# Nanobody replacements against an NAD(P)H-hydrate epimerase, one variant at a time

The target is NAD(P)H-hydrate epimerase from Oscillospiraceae; the sequence shown may be one domain of it.

Target: MKLASAAQMKELDRQAIEERGIPSIELMERAASGIAETVAGLLPRRSGKCRTAVLCGAGNNGGDGIAAARLLHLRGIRVRAFLAGSYEKLTPDALEMTRRLSECGVELEPFDPDSADQRAWVLGADVCVDALFGVGLSRDIAPESPYAPAVDWMNESRGTVVAADIASGVAADSGRVLGRAVRADRTVTFSLA

Starting nanobody, numbered sequentially along the chain: QVQLQESGGGLVQAGGSLRLSCAASGSISRIVRNDWDRQAPGKQRELVATIYLDGSAKYADSVKGRFTISRDNAKNTVYLQMNSLKPEDTAVYYCNAMDSVNGYDFEEYWGQGTQVTVSS

Computed backbone of the complex, before any changes:
């Protein structure tokens, strides 16, 4: 399977929306379903004591993660979802998925790098989902940014790390590490072809 | 506290059908998953069918195409329709419910079981 460049992926999404009439929120639901199926496949069928953590950015890669958290919860899988970024910067689709998550009883928690509680959850999770950034990341992750601890926690976690789209901190076009990168054990990519 | 009561078991000839019911009562919050398990004498417990809140279902290979799990949310009842029954389907059938207590935790409940006996 050929991996598409960042520009190619944006064009495929545009084509799906404009030419094929697929609403953008439906593409996000499909991406989220792929993530949720991958996570569920890594857990035993009786996973009621297992923990999952979803680290989300405010963009649509984060929206995929937010939607996946809902789908995991609806399968009886314990999940906490953390927003590394500001609520005000959520894209329209990510905001809608936040609303749907809240409707099922799970809140999108602001990521707090100083929270011992959040750290214990992420480090102890059986599966972490990296939904910080996707193919659109173009700048290095600075050590002082709120994303740096999120990347570090997933790399320190004892669980399996599943990247949504591409491991955060890896440039989609080159594979180059952008300051810091998540070391993903699995990657779930969205493809229309 | 949630209490589960199975019903619909009994004796049936091979090739016949039975419909098991599992009614949930008590302090139900939101049941996100139901399972049917079975245990034949001297065998380990087997997960037979699962239904999730979104309506999707999964089955053990041994029952695919013959058994159907379904759910009536208004009655808090889950069903197992068992068609084309075989003697090897003879077992005690147990229902399970996973109730969402809050956004992060689930409580798991089991019924006491109902006997299904399939004669040749």
């Amino acid at each position: 399977m050929k991996l598409a460049s960042a520009a190619q992926m944006k064009e495929l999404d545009r084509q799906a929306i404009e030419e094929r009439g697929i609403p953008s929120i439906e593409l996000m639901e499909r991406a989220a379903s792929g993530i949720a199926e991958t996570v569920a496949g890594l857990l035993p069928r009786r996973s009621g004591k297992c923990r999952t953590a979803v680290l989300c950015g405010a963009g649509n890669n984060g929206g995929d993660g937010i939607a996946a958290a809902r789908l995991l919860h609806l399968r009886g899988i314990r999940v906490r979802a953390f927003l590394a970024g500001s609520y005000e910067k959520l894209t329209p689709d990510a905001l809608e998925m936040t609303r749907r998550l809240s409707e099922c009883g799970v809140e999108l928690e602001p990521f707090d790098p100083d929270s011992a509680d959040q750290r214990a959850w992420v480090l102890g999770a059986d599966v972490c989902v990296d939904a910080l950034f996707g193919v659109g990341l173009s700048r290095d992750i600075a050590p002082e940014s709120p994303y740096a601890p999120a990347v570090d926690w997933m790399n320190e976690s004892r669980g399996t790390v599943v990247a949504a789209d591409i491991a955060s901190g890896v440039a989609a076009d080159s594979g180059r590490v952008l300051g810091r990168a998540v070391r993903a054990d699995r990657t779930v990519t969205f493809s229309l072809a | 506290q949630v209490q589960l009561q199975e019903s619909g078991g009994g004796l049936v000839q091979a090739g016949g059908s039975l419909r098991l019911s599992c009614a949930a009562s008590g302090s139900i919050s939101r049941i996100v998953r139901n399972d049917w398990d079975r245990q034949a004498p001297g065998k380990q417990r087997e997960l037979v069918a699962t239904i999730y809140l979104d309506g999707s279902a999964k089955y053990a290979d041994s029952v695919k195409g013959r058994f159907t799990i379904s759910r009536d949310n208004a009655k808090n009842t889950v069903y197992l329709q068992m068609n084309s029954l075989k003697p090897e389907d003879t077992a005690v059938y147990y229902c399970n419910a996973m109730d969402s207590v809050n956004g992060y935790d689930f409580e798991e409940y089991w019924g006491q079981g109902t006997q299904v006996t399939v004669s040749s």

Every structure and every binding outcome below was computed by a structure prediction model; nothing was measured in the lab.

## 1. G103→L with Y104→R

The modeled complex suggested that G103→L plus Y104→R, versus the running best (here the starting design), loosened binding to the target by a large margin. Both positions are in CDR3. G103 had lain lightly against the target's H73, G105 and V106, while Y104 had stacked its ring on the target's R80. Neither new side chain was placed with confidence, so the contacts can't say which one did the harm. One likely factor is that R104 put a positive charge where the binder had faced a target arginine. Both positions stayed as they were.

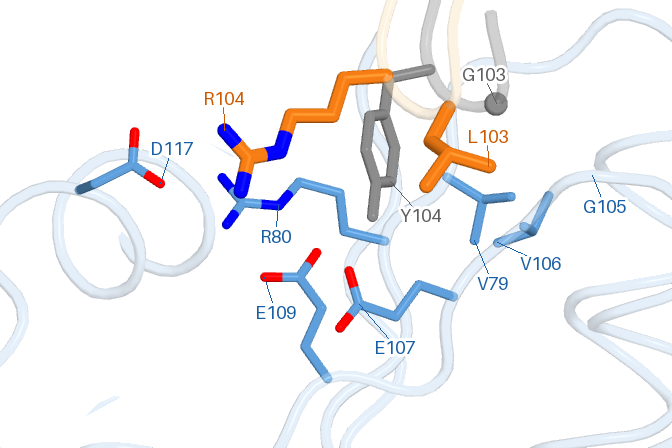
Close-up of Y104→R and G103→L near target residues V79, R80, G105, V106, E107, E109 and D117, with the old side chains in gray, the new ones in orange and the target's residues in blue. Here and below, any dashes link polar atoms that lie close in one sampled model; the discussion ignores those that don't recur across predictions.

## 2. T50→Q

Swap in T50→Q and the binder ended up a weaker binder by prediction, though not drastically so. T50, in CDR2, had hydrogen-bonded to the target's R45. Q50 kept only a slight touch on that arginine, and the binder's R33 also lost its hydrogen bond to the backbone of R45. Glutamine is polar too, so polarity alone was evidently not enough; its greater length may have suited the spot less well. T50 was kept.

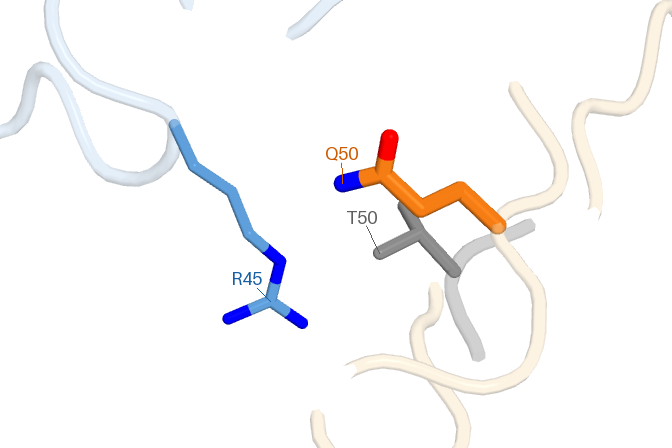
Close-up of T50→Q beside the target's R45.

## 3. D35→L with K58→N

The variant carrying D35→L and K58→N was predicted to be a weaker binder than the running best. D35, in CDR1, had formed a salt bridge with the target's R46. K58, in CDR2, had only brushed the target's E37 and R45. The model settled on no clear position for either new residue. Leucine has no charge to offer an arginine, which probably accounts for part of the loss, but the two replacements were never separated. Neither was carried forward.

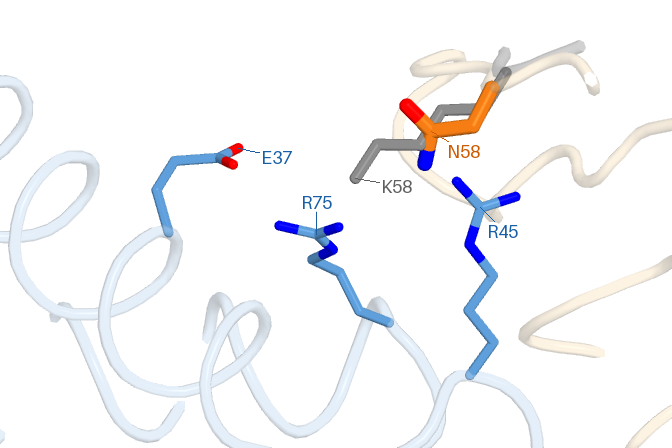
Close-up of K58→N with target residues E37, R45 and R75.

## 4. R30→G with D35→E

The modeled complex suggested that R30→G together with D35→E loosened binding to the target relative to the running best. Both residues are in CDR1. The side chain of R30 had hydrogen-bonded to the backbone of the target's E103 and C104 and rested against C104, and D35 had its salt bridge with the target's R46. Glycine has no side chain with which to replace the R30 contacts, a plausible cause. Glutamate keeps the negative charge, but its placement was uncertain, so its share of the result is unknown. The running best was unchanged.

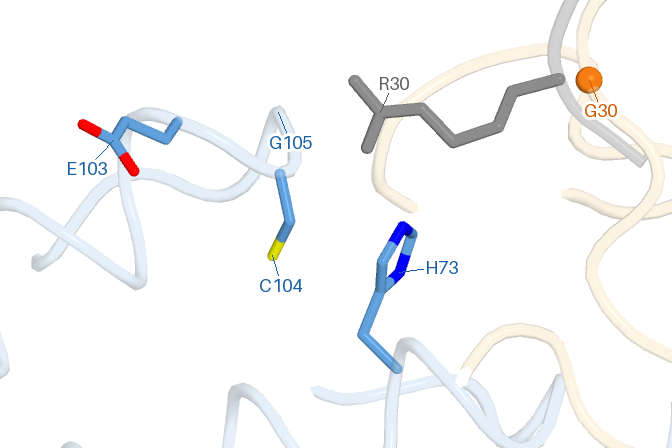
Close-up of R30→G with target residues H73, E103, C104 and G105.

## 5. Y104→M with F106→Y

Swap in Y104→M and F106→Y, and the binder ended up far weaker by prediction. Both are CDR3 positions. Y104 had packed on the target's R80, and F106 had sat against the target's H73, G76, I77 and R78. Methionine gives up the aromatic ring at 104, while tyrosine keeps one at 106 and adds a hydroxyl. Either change could have hurt, but neither side chain had a trustworthy position in the model, so the contacts leave the cause open. Y104 and F106 both stayed.

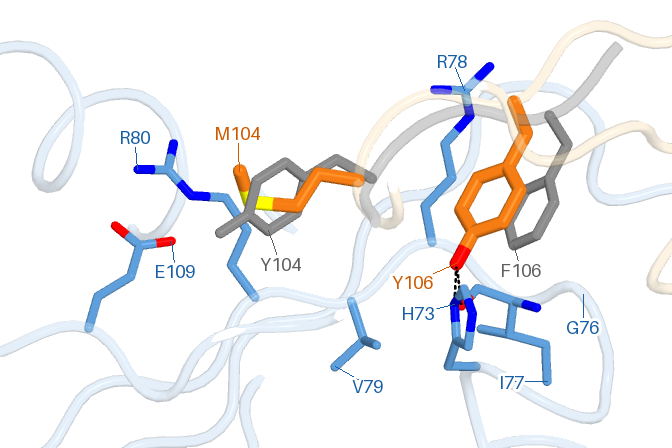
Close-up of F106→Y and Y104→M with target residues H73, G76, I77, R78, V79, R80 and E109.

## 6. G103→T

The G103→T variant was predicted to be a much weaker binder than the running best. This was a lone replacement, so the loss belongs to position 103 in CDR3. The glycine had made only light contact with the target's H73, G105 and V106. The model did not place the threonine reliably, so no specific clash can be named. Still, the simplest inference is that there is little room here for a side chain. G103 was retained.

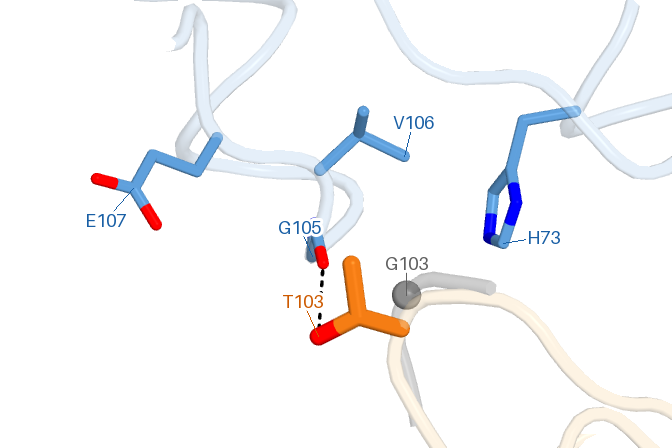
Close-up of G103→T with target residues H73, G105, V106 and E107.

## 7. T50→H with G103→S

The modeled complex suggested that T50→H plus G103→S, versus the running best, loosened binding to the target. In CDR2, H50 had no lasting contact with the target, whereas T50 had hydrogen-bonded to the target's R45. In CDR3, S103 did pack against the target's V106, a fuller contact than the glycine had made. That gain did not rescue the pair. The lost hydrogen bond probably contributed, but the cost of each replacement can't be told apart. Neither was adopted.

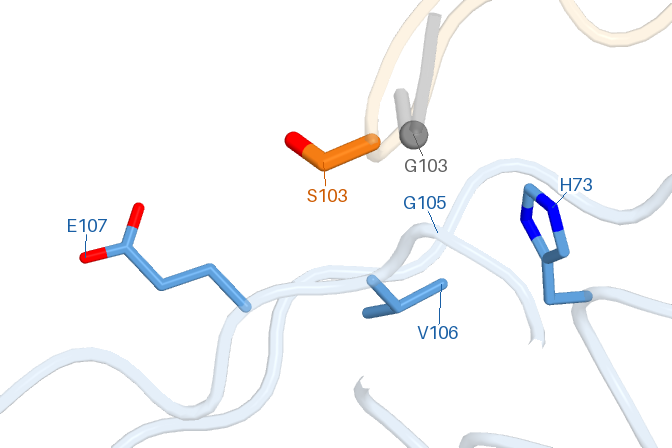
Close-up of G103→S with target residues H73, G105, V106 and E107.

## 8. F106→L

Swap in F106→L and the binder ended up a far weaker binder, according to the prediction. F106, in CDR3, had covered a patch made of the target's H73, G76, I77 and R78. Leucine is also hydrophobic, but it is smaller and has no aromatic ring, so it probably covers that patch less well. The model gave it no dependable position, which leaves that explanation tentative. The phenylalanine remained.

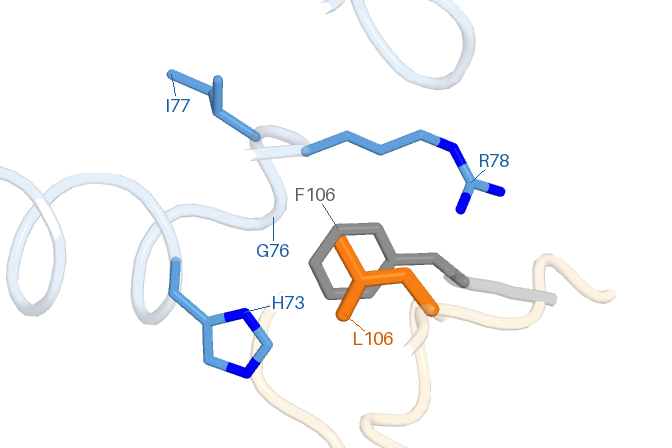
Close-up of F106→L with target residues H73, G76, I77 and R78.

## 9. Y52→D with E108→Q

The variant with Y52→D and E108→Q was predicted to be a much weaker binder than the running best. Y52, in CDR2, had packed on the target's R75; E108, in CDR3, had only grazed the target's R46. On paper, an aspartate facing R75 offers an opposite charge. The prediction gave no sign that this made up for the missing ring, although neither new residue was confidently placed and the pair was not split. Both original residues were kept.

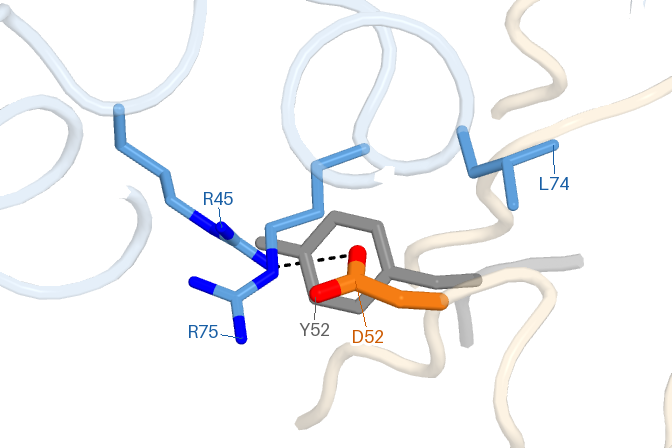
Close-up of Y52→D with target residues R45, L74 and R75.

## 10. L53→I with S56→V

The modeled complex suggested that L53→I plus S56→V, versus the running best, tightened binding to the target. Both are in CDR2. L53 had scarcely met the target's L74, while I53 packed against it. S56 had no steady partner, and V56 gained a slight touch on the target's R75. Hydrophobic contact with L74 is the likelier source of the gain, but the two replacements arrived together and share the credit. Both were carried forward into the running best.

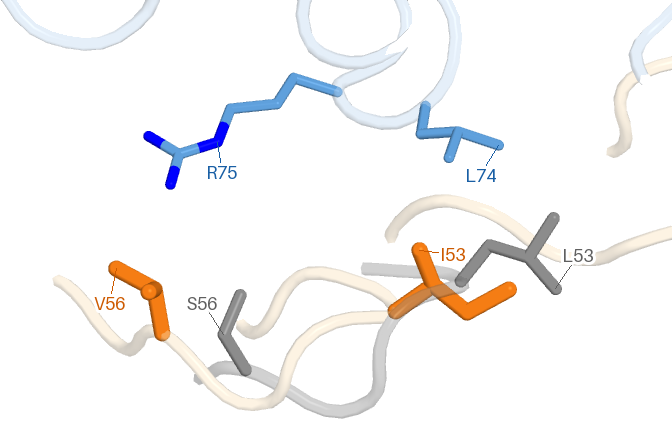
Close-up of L53→I and S56→V with target residues L74 and R75.

## 11. G103→R

Swap in G103→R and the binder ended up far weaker by prediction. In the running best, the backbone of G103 hydrogen-bonded to the target's H73 and to the backbone of the target's G105. R103 instead formed a salt bridge with the target's E107, and those backbone bonds were gone. A new charge pair therefore did not compensate, probably because the large side chain disturbed the close fit of the backbone. G103 stayed.

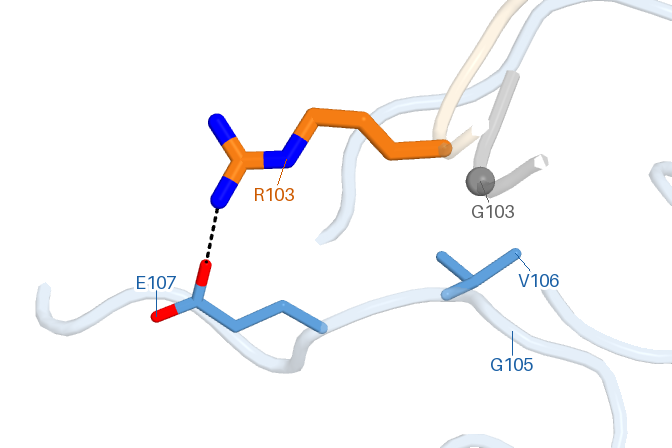
Close-up of G103→R with target residues G105, V106 and E107.

## 12. F106→M

The F106→M variant was predicted to be a much weaker binder than the running best. The CDR3 phenylalanine was still packed on the target's H73, G76, I77 and R78. Methionine is hydrophobic and fairly long, but it is flexible and not aromatic. As with leucine, the model could not place it firmly. The result fits a need for a ring at 106, without proving it. F106 was kept.

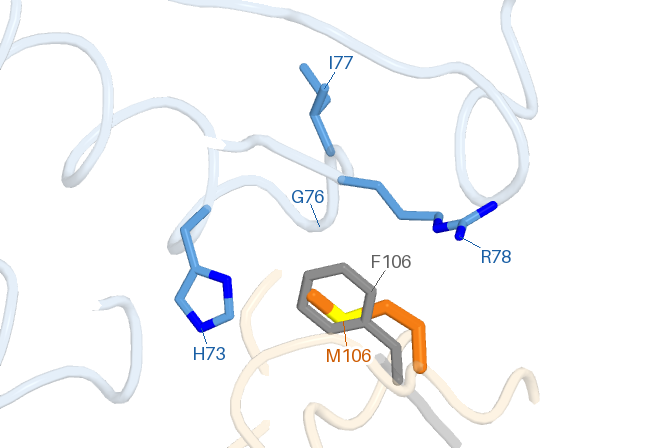
Close-up of F106→M with target residues H73, G76, I77 and R78.

## 13. K58→Y

The modeled complex suggested that K58→Y, versus the running best, tightened binding to the target. K58, in CDR2, had formed a salt bridge with the target's E37, and its backbone had hydrogen-bonded to the target's R45. Y58 gave those up and packed on R45. Elsewhere, the binder's Y104 gained packing on the target's W121, while T50 lost its hydrogen bond to R45. An aromatic ring against arginine probably suits this spot better than another positive charge nearby. Y58 joined the running best.

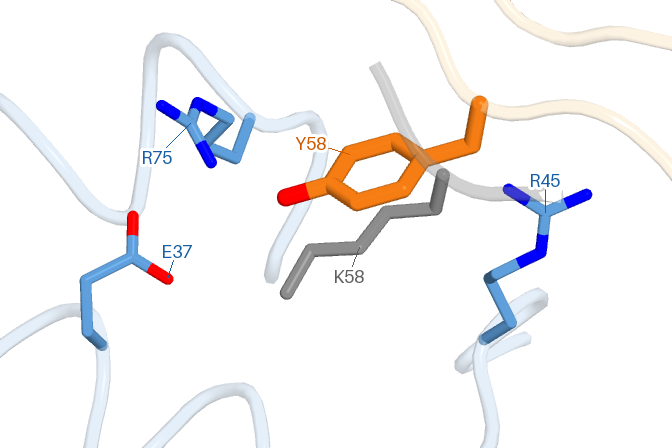
Close-up of K58→Y with target residues E37, R45 and R75.

## 14. R33→Q with F106→Y

Swap in R33→Q and F106→Y, and the binder ended up a far weaker binder by prediction. R33, in CDR1, had hydrogen-bonded to the backbone of the target's R45 despite lying near the like-charged R46. Glutamine removes that repulsion, yet no benefit showed. F106, in CDR3, had its usual packing on the target's H73, G76, I77 and R78. Neither new side chain was clearly positioned, so the contacts don't settle which replacement mattered more. Both were dropped.

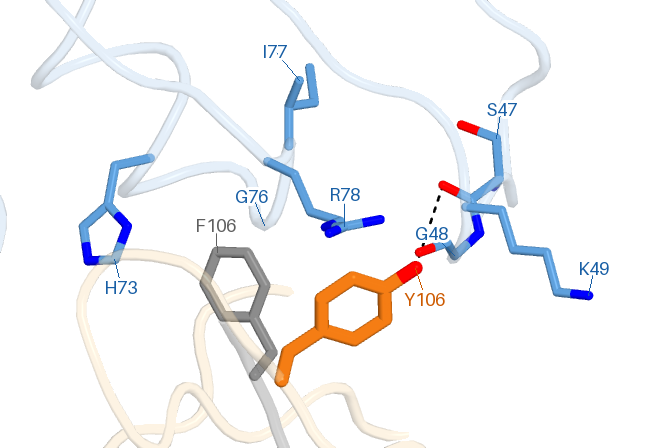
Close-up of F106→Y with target residues S47, G48, K49, H73, G76, I77 and R78.

## 15. M98→R with D99→Q

The variant carrying M98→R and D99→Q was predicted to be a stronger binder than the running best. Both positions are in CDR3. M98 had packed on the target's G76; R98 kept that packing and added side-chain hydrogen bonds to the backbone of the target's G48 and G76. Position 99 had no steady target contact before or after. The contacts therefore point to R98, though the pair was not tested apart. R30 lost its hydrogen bond to the backbone of the target's E103, evidently an affordable loss. Both replacements were carried forward.

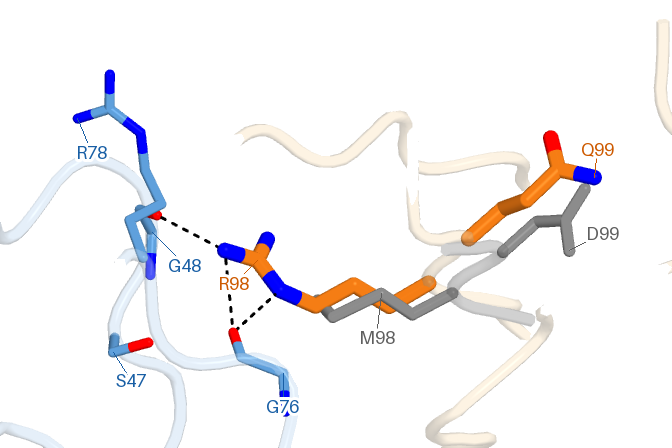
Close-up of M98→R and D99→Q with target residues S47, G48, G76 and R78.

## 16. Y58→D

The modeled complex suggested that Y58→D, versus the running best, did not change binding to the target. In CDR2, the tyrosine had packed on the target's R45, and the aspartate formed a salt bridge with the same residue. An opposite charge and an aromatic ring are both reasonable partners for an arginine, which may be why the two came out level. With no predicted gain, Y58 was kept.

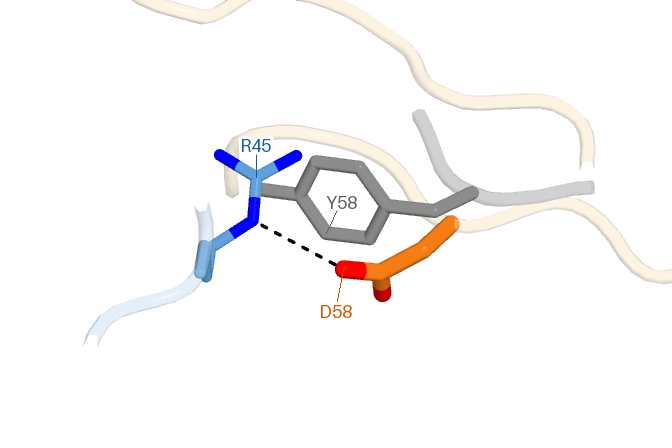
Close-up of Y58→D beside the target's R45.

## Where the design ended up

The overall best was the design from variant 15, carrying L53→I, S56→V, K58→Y, M98→R and D99→Q. It was predicted to bind far better than the starting nanobody.

Final nanobody: QVQLQESGGGLVQAGGSLRLSCAASGSISRIVRNDWDRQAPGKQRELVATIYIDGVAYYADSVKGRFTISRDNAKNTVYLQMNSLKPEDTAVYYCNARQSVNGYDFEEYWGQGTQVTVSS

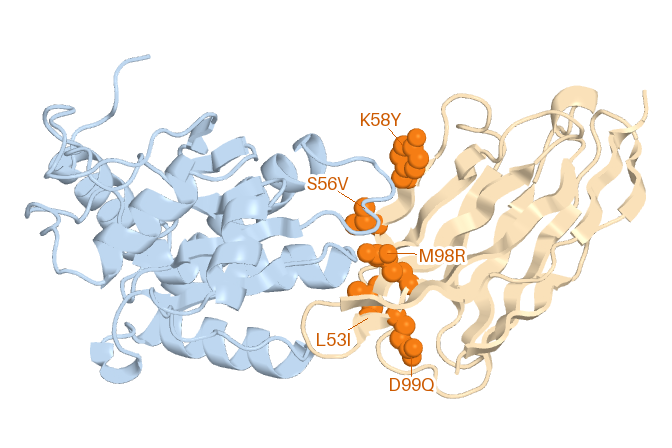
The whole final complex, with the target in pale blue, the binder in pale orange and the side chains that differ from the start as orange spheres.

## What this target wants from a binder

The predictions favor a binder that answers a surface rich in arginine. Acidic residues suit it: in the final model, D35 and D37 pair with the target's R46, and D105 pairs with its K49 and R78. Aromatic residues suit it too, with Y52 on R75, Y58 on R45, and Y104 on R80 and W121. At position 58 a tyrosine or an aspartate looks equally good.

CDR3 looks the least forgiving. F106 is best left as phenylalanine: leucine and methionine each cost a great deal alone, and tyrosine failed only in company, so its own effect is unclear. G103 is best left as glycine, since threonine and arginine were each costly alone, and leucine and serine appeared only in losing pairs. At 98, an arginine that reaches the target's backbone is favored, and at 53 an isoleucine against L74, both with the doubt that comes from paired replacements.

T50 is subtler. Glutamine was worse there, yet the design later improved while losing T50's hydrogen bond, so that bond doesn't seem essential. What to avoid, on these predictions, is bulk at 103, loss of the ring at 106, and trading an established contact for a new charge pair on the assumption that the charge will pay for it.